A protein surface that combines a water-shy helix face, an exposed strand edge and clusters of acidic side chains poses a mixed chemical problem. A partner must cover the nonpolar patch, satisfy the strand's backbone hydrogen bonds and accommodate the negative charge, all with one fold. The target here, a Roadblock/LAMTOR2 domain-containing protein from a Nitrososphaeria archaeon, presented such a site. All structures and binding effects described below were computed, not measured.

Target sequence: MPEESLMELCRRLVASSRESLESAMVVTEDGVILAHNPVDRVNEDAAAVGAAVVAGLKYISEHYGLGKVSRFDVDLVSGGARRKLVMKPMEGGKILILITSQRPNLGLIDLLLEQVR

Starting minibinder, 63 residues: MISIIVPEEKLLPTAIPIVKQQIEIVKELIKEGDGENVEEDKKMLKKLEKNLEKLEEQERKRQ

Predicted structure:
């Protein structure tokens, strides 16, 4: 099977989410944005926070033998609206960062994330 | 799965103490110094310190 690019991954996740994802991006552990969709909705705070917090959490969990970090979620609140910031470690030191709609189908998001390596 | 509730404008200020705590944990790992991973621990410490600097700088720019 041809390998999916990081940009194709971000586009597919948003498109397959049935409007549950407002954006998807992939960053390095240093916070460098490798891909994002939509291209005009980059949340730079989420990129920096996702990189920093997940990198450390992953290392510490591994050191204590607790296993792999599956994902780390934050509920973001702005103006009475609530969205989820979902951060999932990927292979190769990358981190997938998703921002949901206000009423996302969380079960669908869980299924989509099961396929991300 | 870890889930916390954060006002969006507080995302950076909330993350900063978390990374500081991670730094202290890794410093303790280095201090114990009997592991085959001491050089990896030192590399992670440098990465966490750089990430903290970026978070703090980005927060200052928001103010």
């Amino acid at each position: 099977m041809p390998e999916e690019s990081l940009m194709e991954l971000c586009r597919r996740l948003v498109a397959s989410s049935r409007e549950s994802l407002e954006s998807a991006m992939v960053v390095t552990e240093d916070g460098v944005i490798l891909a994002h969709n939509p291209v005009d909705r980059v949340n730079e705070d989420a990129a920096a926070v996702g990189a920093a917090v997940v990198a450390g959490l992953k290392y510490i969990s591994e050191h204590y033998g607790l296993g792999k970090v599956s994902r780390f979620d934050v509920d973001l609140v702005s103006g009475g609206a609530r969205r989820k910031l979902v951060m999932k470690p990927m292979e190769g030191g990358k981190i997938l960062i998703l921002i949901t709609s206000q009423r996302p189908n969380l079960g669908l998001i869980d299924l989509l994330l099961e396929q991300v390596r | 799965m870890i889930s916390i509730i954060v006002p969006e404008e507080k995302l950076l200020p909330t993350a900063i103490p978390i990374v500081k705590q991670q730094i202290e944990i890794v410093k303790e790992l280095i201090k114990e110094g009997d592991g085959e991973n001491v050089e990896e621990d030192k590399k992670m410490l440098k990465k966490l310190e750089k990430n903290l600097e970026k978070l703090e700088e980005q927060e200052r720019k928001r103010q």

The binder's short strand paired with target Asp75 and Val77. Its first helix lay along target Val49, Ala52, Val53 and Ile60, while its second reached target Tyr59 and the acidic Glu29, Asp30, Glu44 and Asp45. Each variant was built from and compared with the running best, initially this starting design.

The variant S3F, L12I, R62V ranked lower. On the binder's strand, Phe3 found no stable partner, while Ile12 in the first helix kept leucine's contact with target Asp45 and added Val49. In the second helix, Val62 gave up arginine's salt bridge to target Asp45, a possible cost that could not be separated from the other changes.

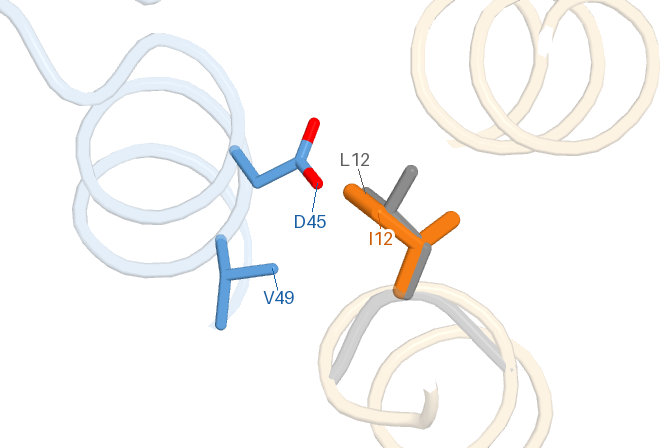
L12I beside target Asp45 and Val49, with the old side chain gray, the new one orange and target residues blue. These views use one predicted model apiece and draw its polar contacts as dashes; a bond that most other predictions lack is treated as absent in the text.

Together, V6M, L11A and I18M scored far below the running best. Binder Val6 had rested on target Val74, Leu11 on target Asp45, Val49, Leu76 and Leu85, and Ile18 on target Val53. No reliable complex was predicted. Alanine may have left a cavity between the target's helix and strands, or the flexible methionines may have fitted poorly.

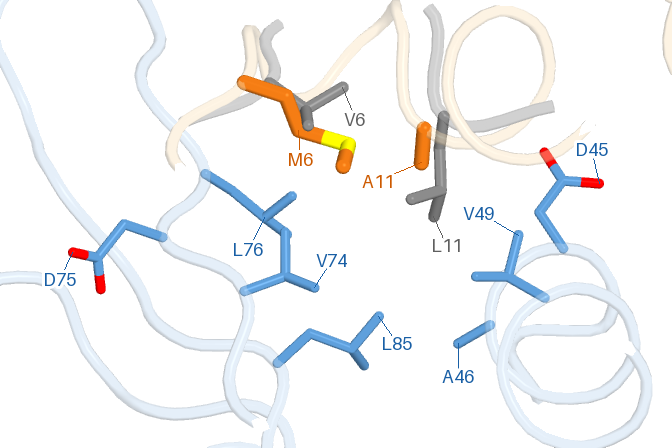
V6M and L11A with target residues including Val49, Val74, Leu76 and Leu85.

P7E, in the binder's strand, left the ranking essentially unchanged and was not kept. Proline and glutamate alike only grazed target Val77, which suggested that this side chain contributed little. Binder Glu8 lost its salt bridge to target Arg83 without evident cost.

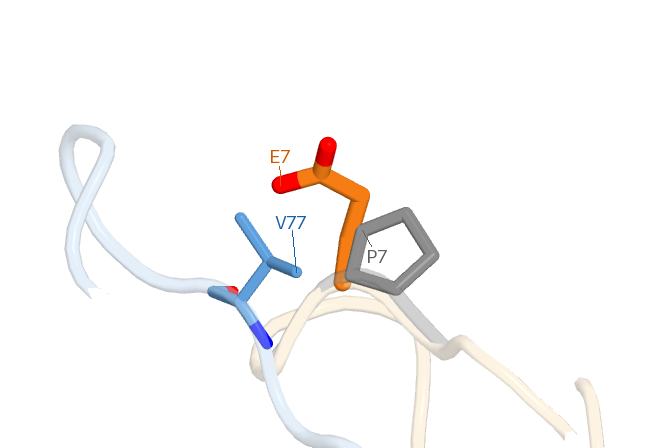
P7E next to target Val77.

Combining Q22I, L55W and Q58N put the design far behind in the prediction. Binder Gln22 had hydrogen-bonded to the backbone of target Val53 and lain against Gly56 and Ile60. In the second helix, Leu55 had covered target Ala48, Val49 and Ala52, and Gln58 had bonded to target Glu44 and Asp45. The new arrangement was uncertain, but isoleucine's side chain could not supply a hydrogen bond, and tryptophan was perhaps too bulky.

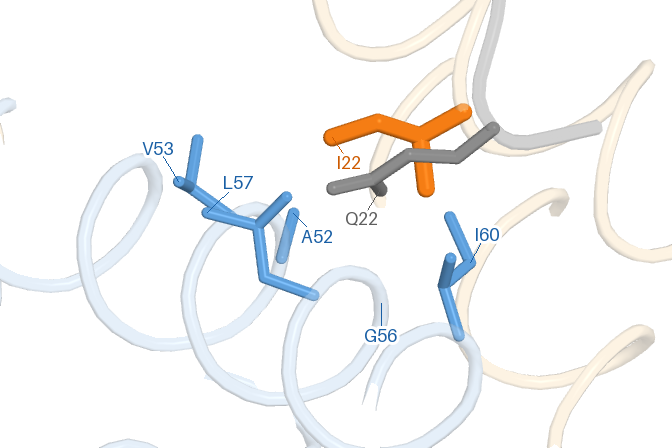
Q22I among target Ala52, Val53, Gly56, Leu57 and Ile60.

With E40K, the design ranked about level with the running best, which stayed in place. This second-helix position only brushed target Tyr59 whichever charge it carried. The bridge from binder Glu8 to target Arg83 again proved dispensable.

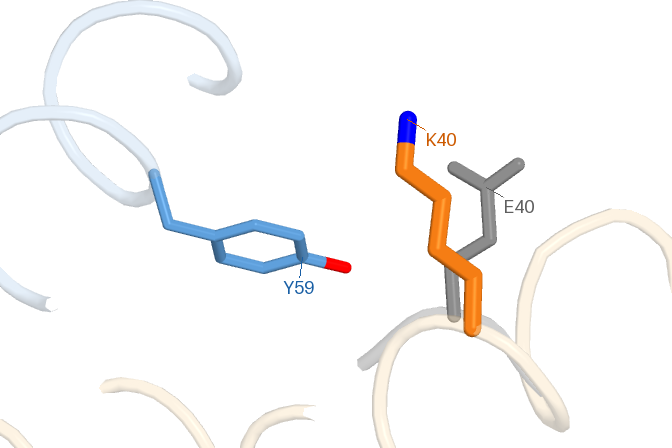
E40K beside target Tyr59.

S3V made no appreciable difference to the prediction and was set aside. Serine and valine both sat at the fringe of target Asp73 and Asp75, apparently too loosely engaged for the hydroxyl to matter.

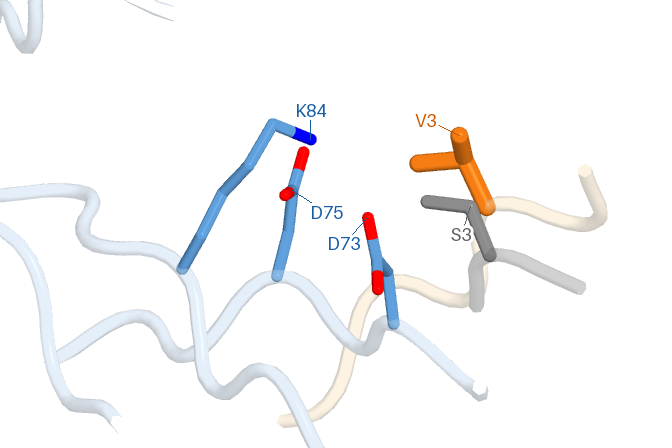
S3V near target Asp73, Asp75 and Lys84.

A variant carrying I5T, L12F and K47W greatly underperformed in silico. Binder Ile5 had leaned on target Asp75, Leu12 had met target Asp45, and Lys47 had paired with target Glu29. Tryptophan removed a positive charge beside an acidic loop, a plausible penalty, although without a trustworthy model of the complex the cause remained open.

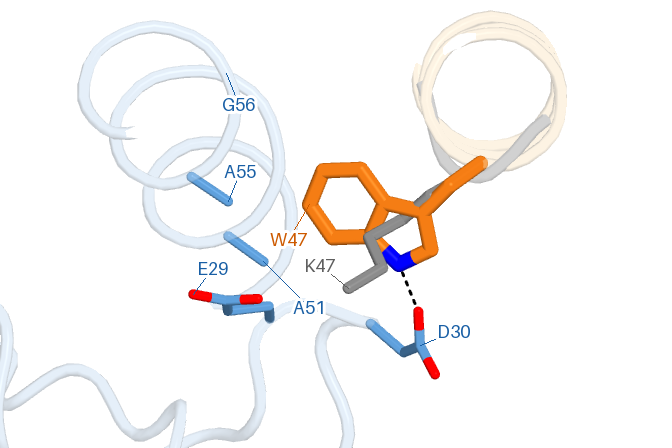
K47W with target Glu29, Asp30, Ala51, Ala55 and Gly56.

L29F, late in the binder's first helix, came out ahead in the prediction and became the running best. Leucine had reached only target His63, whereas phenylalanine nestled among target Tyr59, Ile60, His63 and Tyr64. The gain belonged to this substitution alone, probably because a broad, flat ring filled the largely aromatic patch more completely.

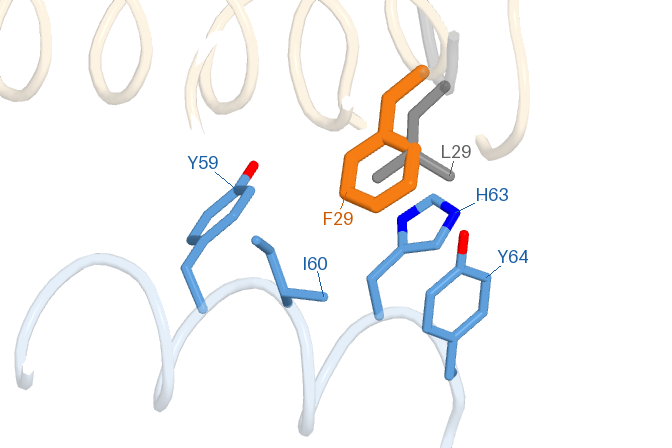
L29F with target Tyr59, Ile60, His63 and Tyr64.

Adding E9I, Q22V and D41I to the Phe29 design was expected to reduce affinity sharply. Binder Glu9 had been peripheral, but Gln22 had bonded to the backbone of target Val53, and binder Asp41 to target Tyr59. Nonpolar side chains could not reproduce the side-chain hydrogen bonds, which may explain why no dependable binding mode emerged.

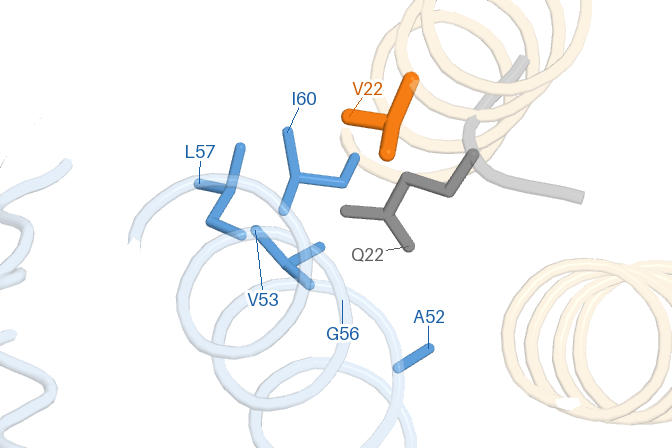
Q22V among target Ala52, Val53, Gly56, Leu57 and Ile60.

The substitution S3H scored on a par with the running best and was not adopted. In this background binder Ser3 hydrogen-bonded to target Asp75. Histidine preserved that bond and added some packing there, seemingly an even exchange.

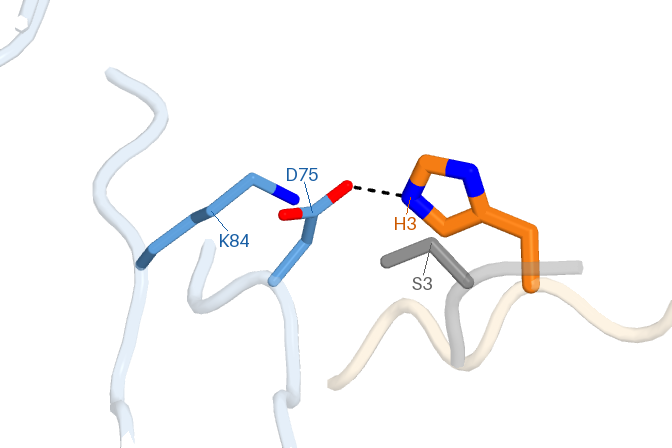
S3H beside target Asp75 and Lys84.

I18V, K54Y and L55F jointly ranked much lower. Binder Val18 still touched target Val53. Tyr54 traded lysine's hydrogen bond to the backbone of target Asp30 for contact with Ala48, and binder Phe55 added target Ala52. Meanwhile binder Val19 lost that same alanine, and binder Gln58 lost its bonds to target Glu44 and Asp45. The larger rings may have displaced their neighbors.

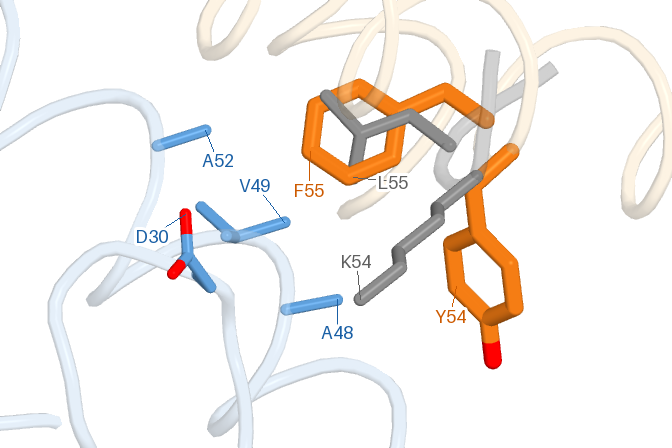
L55F and K54Y with target Asp30, Ala48, Val49 and Ala52.

The combination S3A, L12F, E40Q came out far behind in the prediction. Binder Ala3 exchanged a hydrogen bond to target Asp75 for contact with Asp73, and binder Gln40 retained a backbone bond to target Tyr59. Phe12 gained target Val49, but binder Leu11 lost target Leu85, and binder Gln58 its bond to target Glu44. Since positions 3 and 40 had tolerated other substitutions, crowding by Phe12 was the likeliest cause, though unproven.

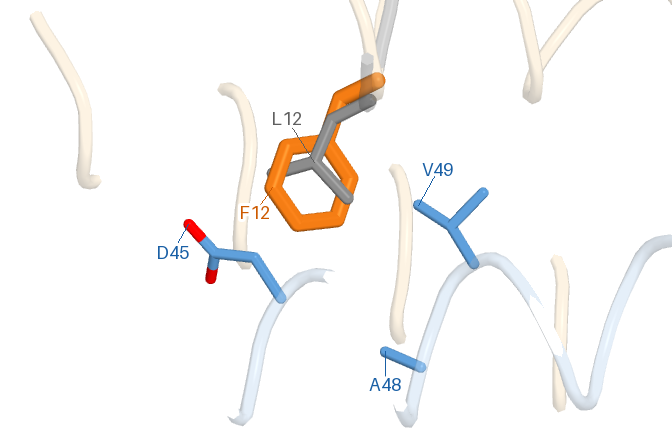
L12F near target Asp45, Ala48 and Val49.

The variant I18V, K47R, Q58R outperformed the running best in silico, and all three substitutions were carried forward with Phe29. Binder Val18 maintained the contact with target Val53. Arg47 formed salt bridges to target Glu29 and Asp30, where lysine had bridged only Glu29. Binder Arg58 replaced glutamine's hydrogen bonds with salt bridges to target Glu44 and Asp45, although binder Arg62 lost its own bridge to Asp45. Arginine's broad, positive guanidinium group probably suited these adjacent carboxylates, but no substitution was tested alone.

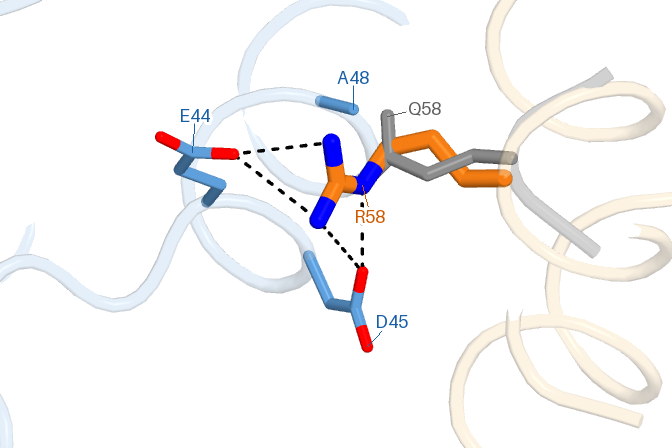
Q58R with target Glu44, Asp45 and Ala48.

Introducing M1P, P7A and Q22R gave a design that scored far below the new running best. Binder Met1 had lain against target Arg71 and Asp73, while Pro7 had hardly engaged the target. The variant could not be placed with confidence. Arginine may have been too long for Gln22's seat against target Val53, Gly56 and Ile60; all replacements tried there fared badly, though always alongside other substitutions.

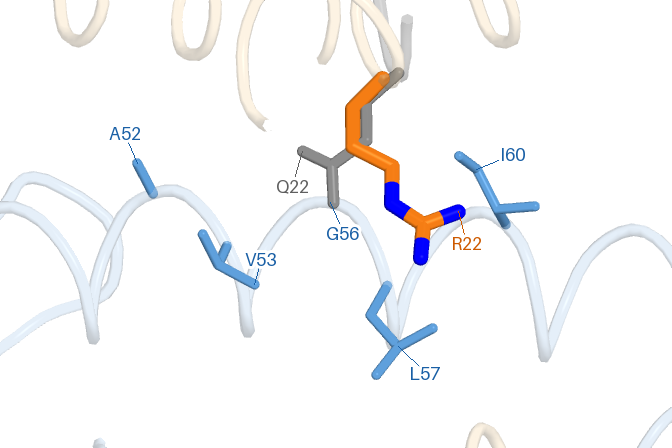
Q22R, laid onto the earlier design's pose, with target Ala52, Val53, Gly56, Leu57 and Ile60.

S3H, tried in this newer background, roughly tied with the running best and was not retained. Binder Ser3 had hydrogen-bonded to target Asp75 and Lys84, whereas histidine merely skimmed Lys84, and binder Leu11 lost target Leu76. The contacts did not explain why these losses cost so little.

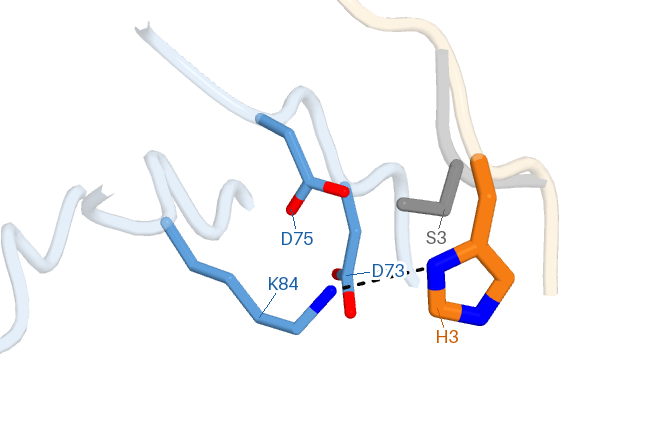
S3H near target Asp73, Asp75 and Lys84.

E8W, L12R and R62Y together were expected to reduce affinity greatly. Binder Trp8 kept the backbone bond to target Val77 and spread over Leu76, Val77, Ser78 and Ile99, but forfeited glutamate's bridge to target Arg83. Binder Arg12 turned leucine's packing on target Asp45 into a salt bridge, and Tyr62, replacing a marginal arginine, made no lasting contact. These reasonable-looking contacts did not account for so large a drop.

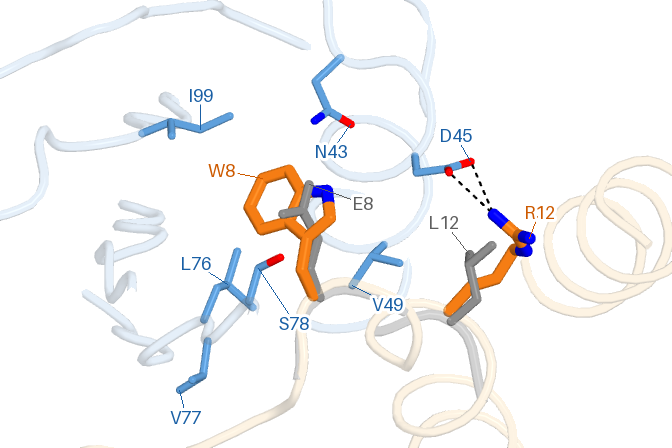
E8W and L12R with target residues including Asp45, Leu76, Val77, Ser78 and Ile99.

The best design overall carried I18V, L29F, K47R and Q58R. It ranked higher than the start, and its interface was predicted with confidence.

Final sequence: MISIIVPEEKLLPTAIPVVKQQIEIVKEFIKEGDGENVEEDKKMLKRLEKNLEKLEERERKRQ

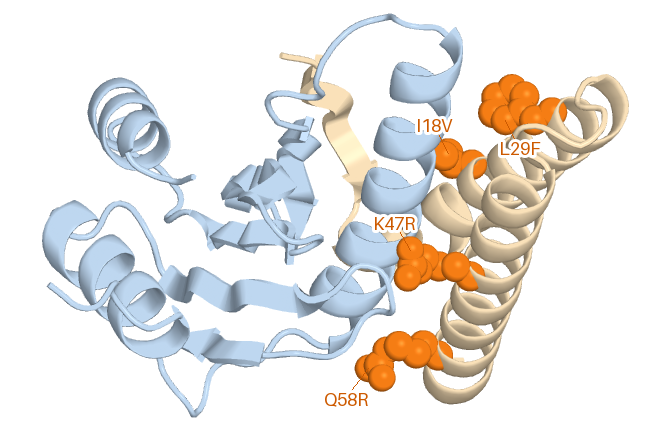
The whole final complex, with the target pale blue, the binder pale orange and side chains that differ from the start as orange spheres.

The predictions favored a binder whose residues 4, 6 and 8 made backbone bonds with target Asp75 and Val77, and whose aliphatic Leu11, Ala15, Val18, Val19 and Leu55 covered the target helix around Val49, Ala52 and Val53. They favored an aromatic ring at binder position 29, facing target Tyr59, His63 and Tyr64, and, as part of a combined change, arginines at 47 and 58 facing the acidic pairs. Hydrogen-bonding Gln22, Asp41 and Lys54 on the binder appeared worth preserving, while positions 3, 7 and 40 tolerated the single substitutions tried.

The changes to avoid, inferred only from combined substitutions, were shrinking binder Leu11, replacing Gln22, and putting bulky rings at binder positions 12, 47, 54 or 55. Added bulk was favored where it matched the target's local chemistry, and new contacts alone did not ensure a higher rank.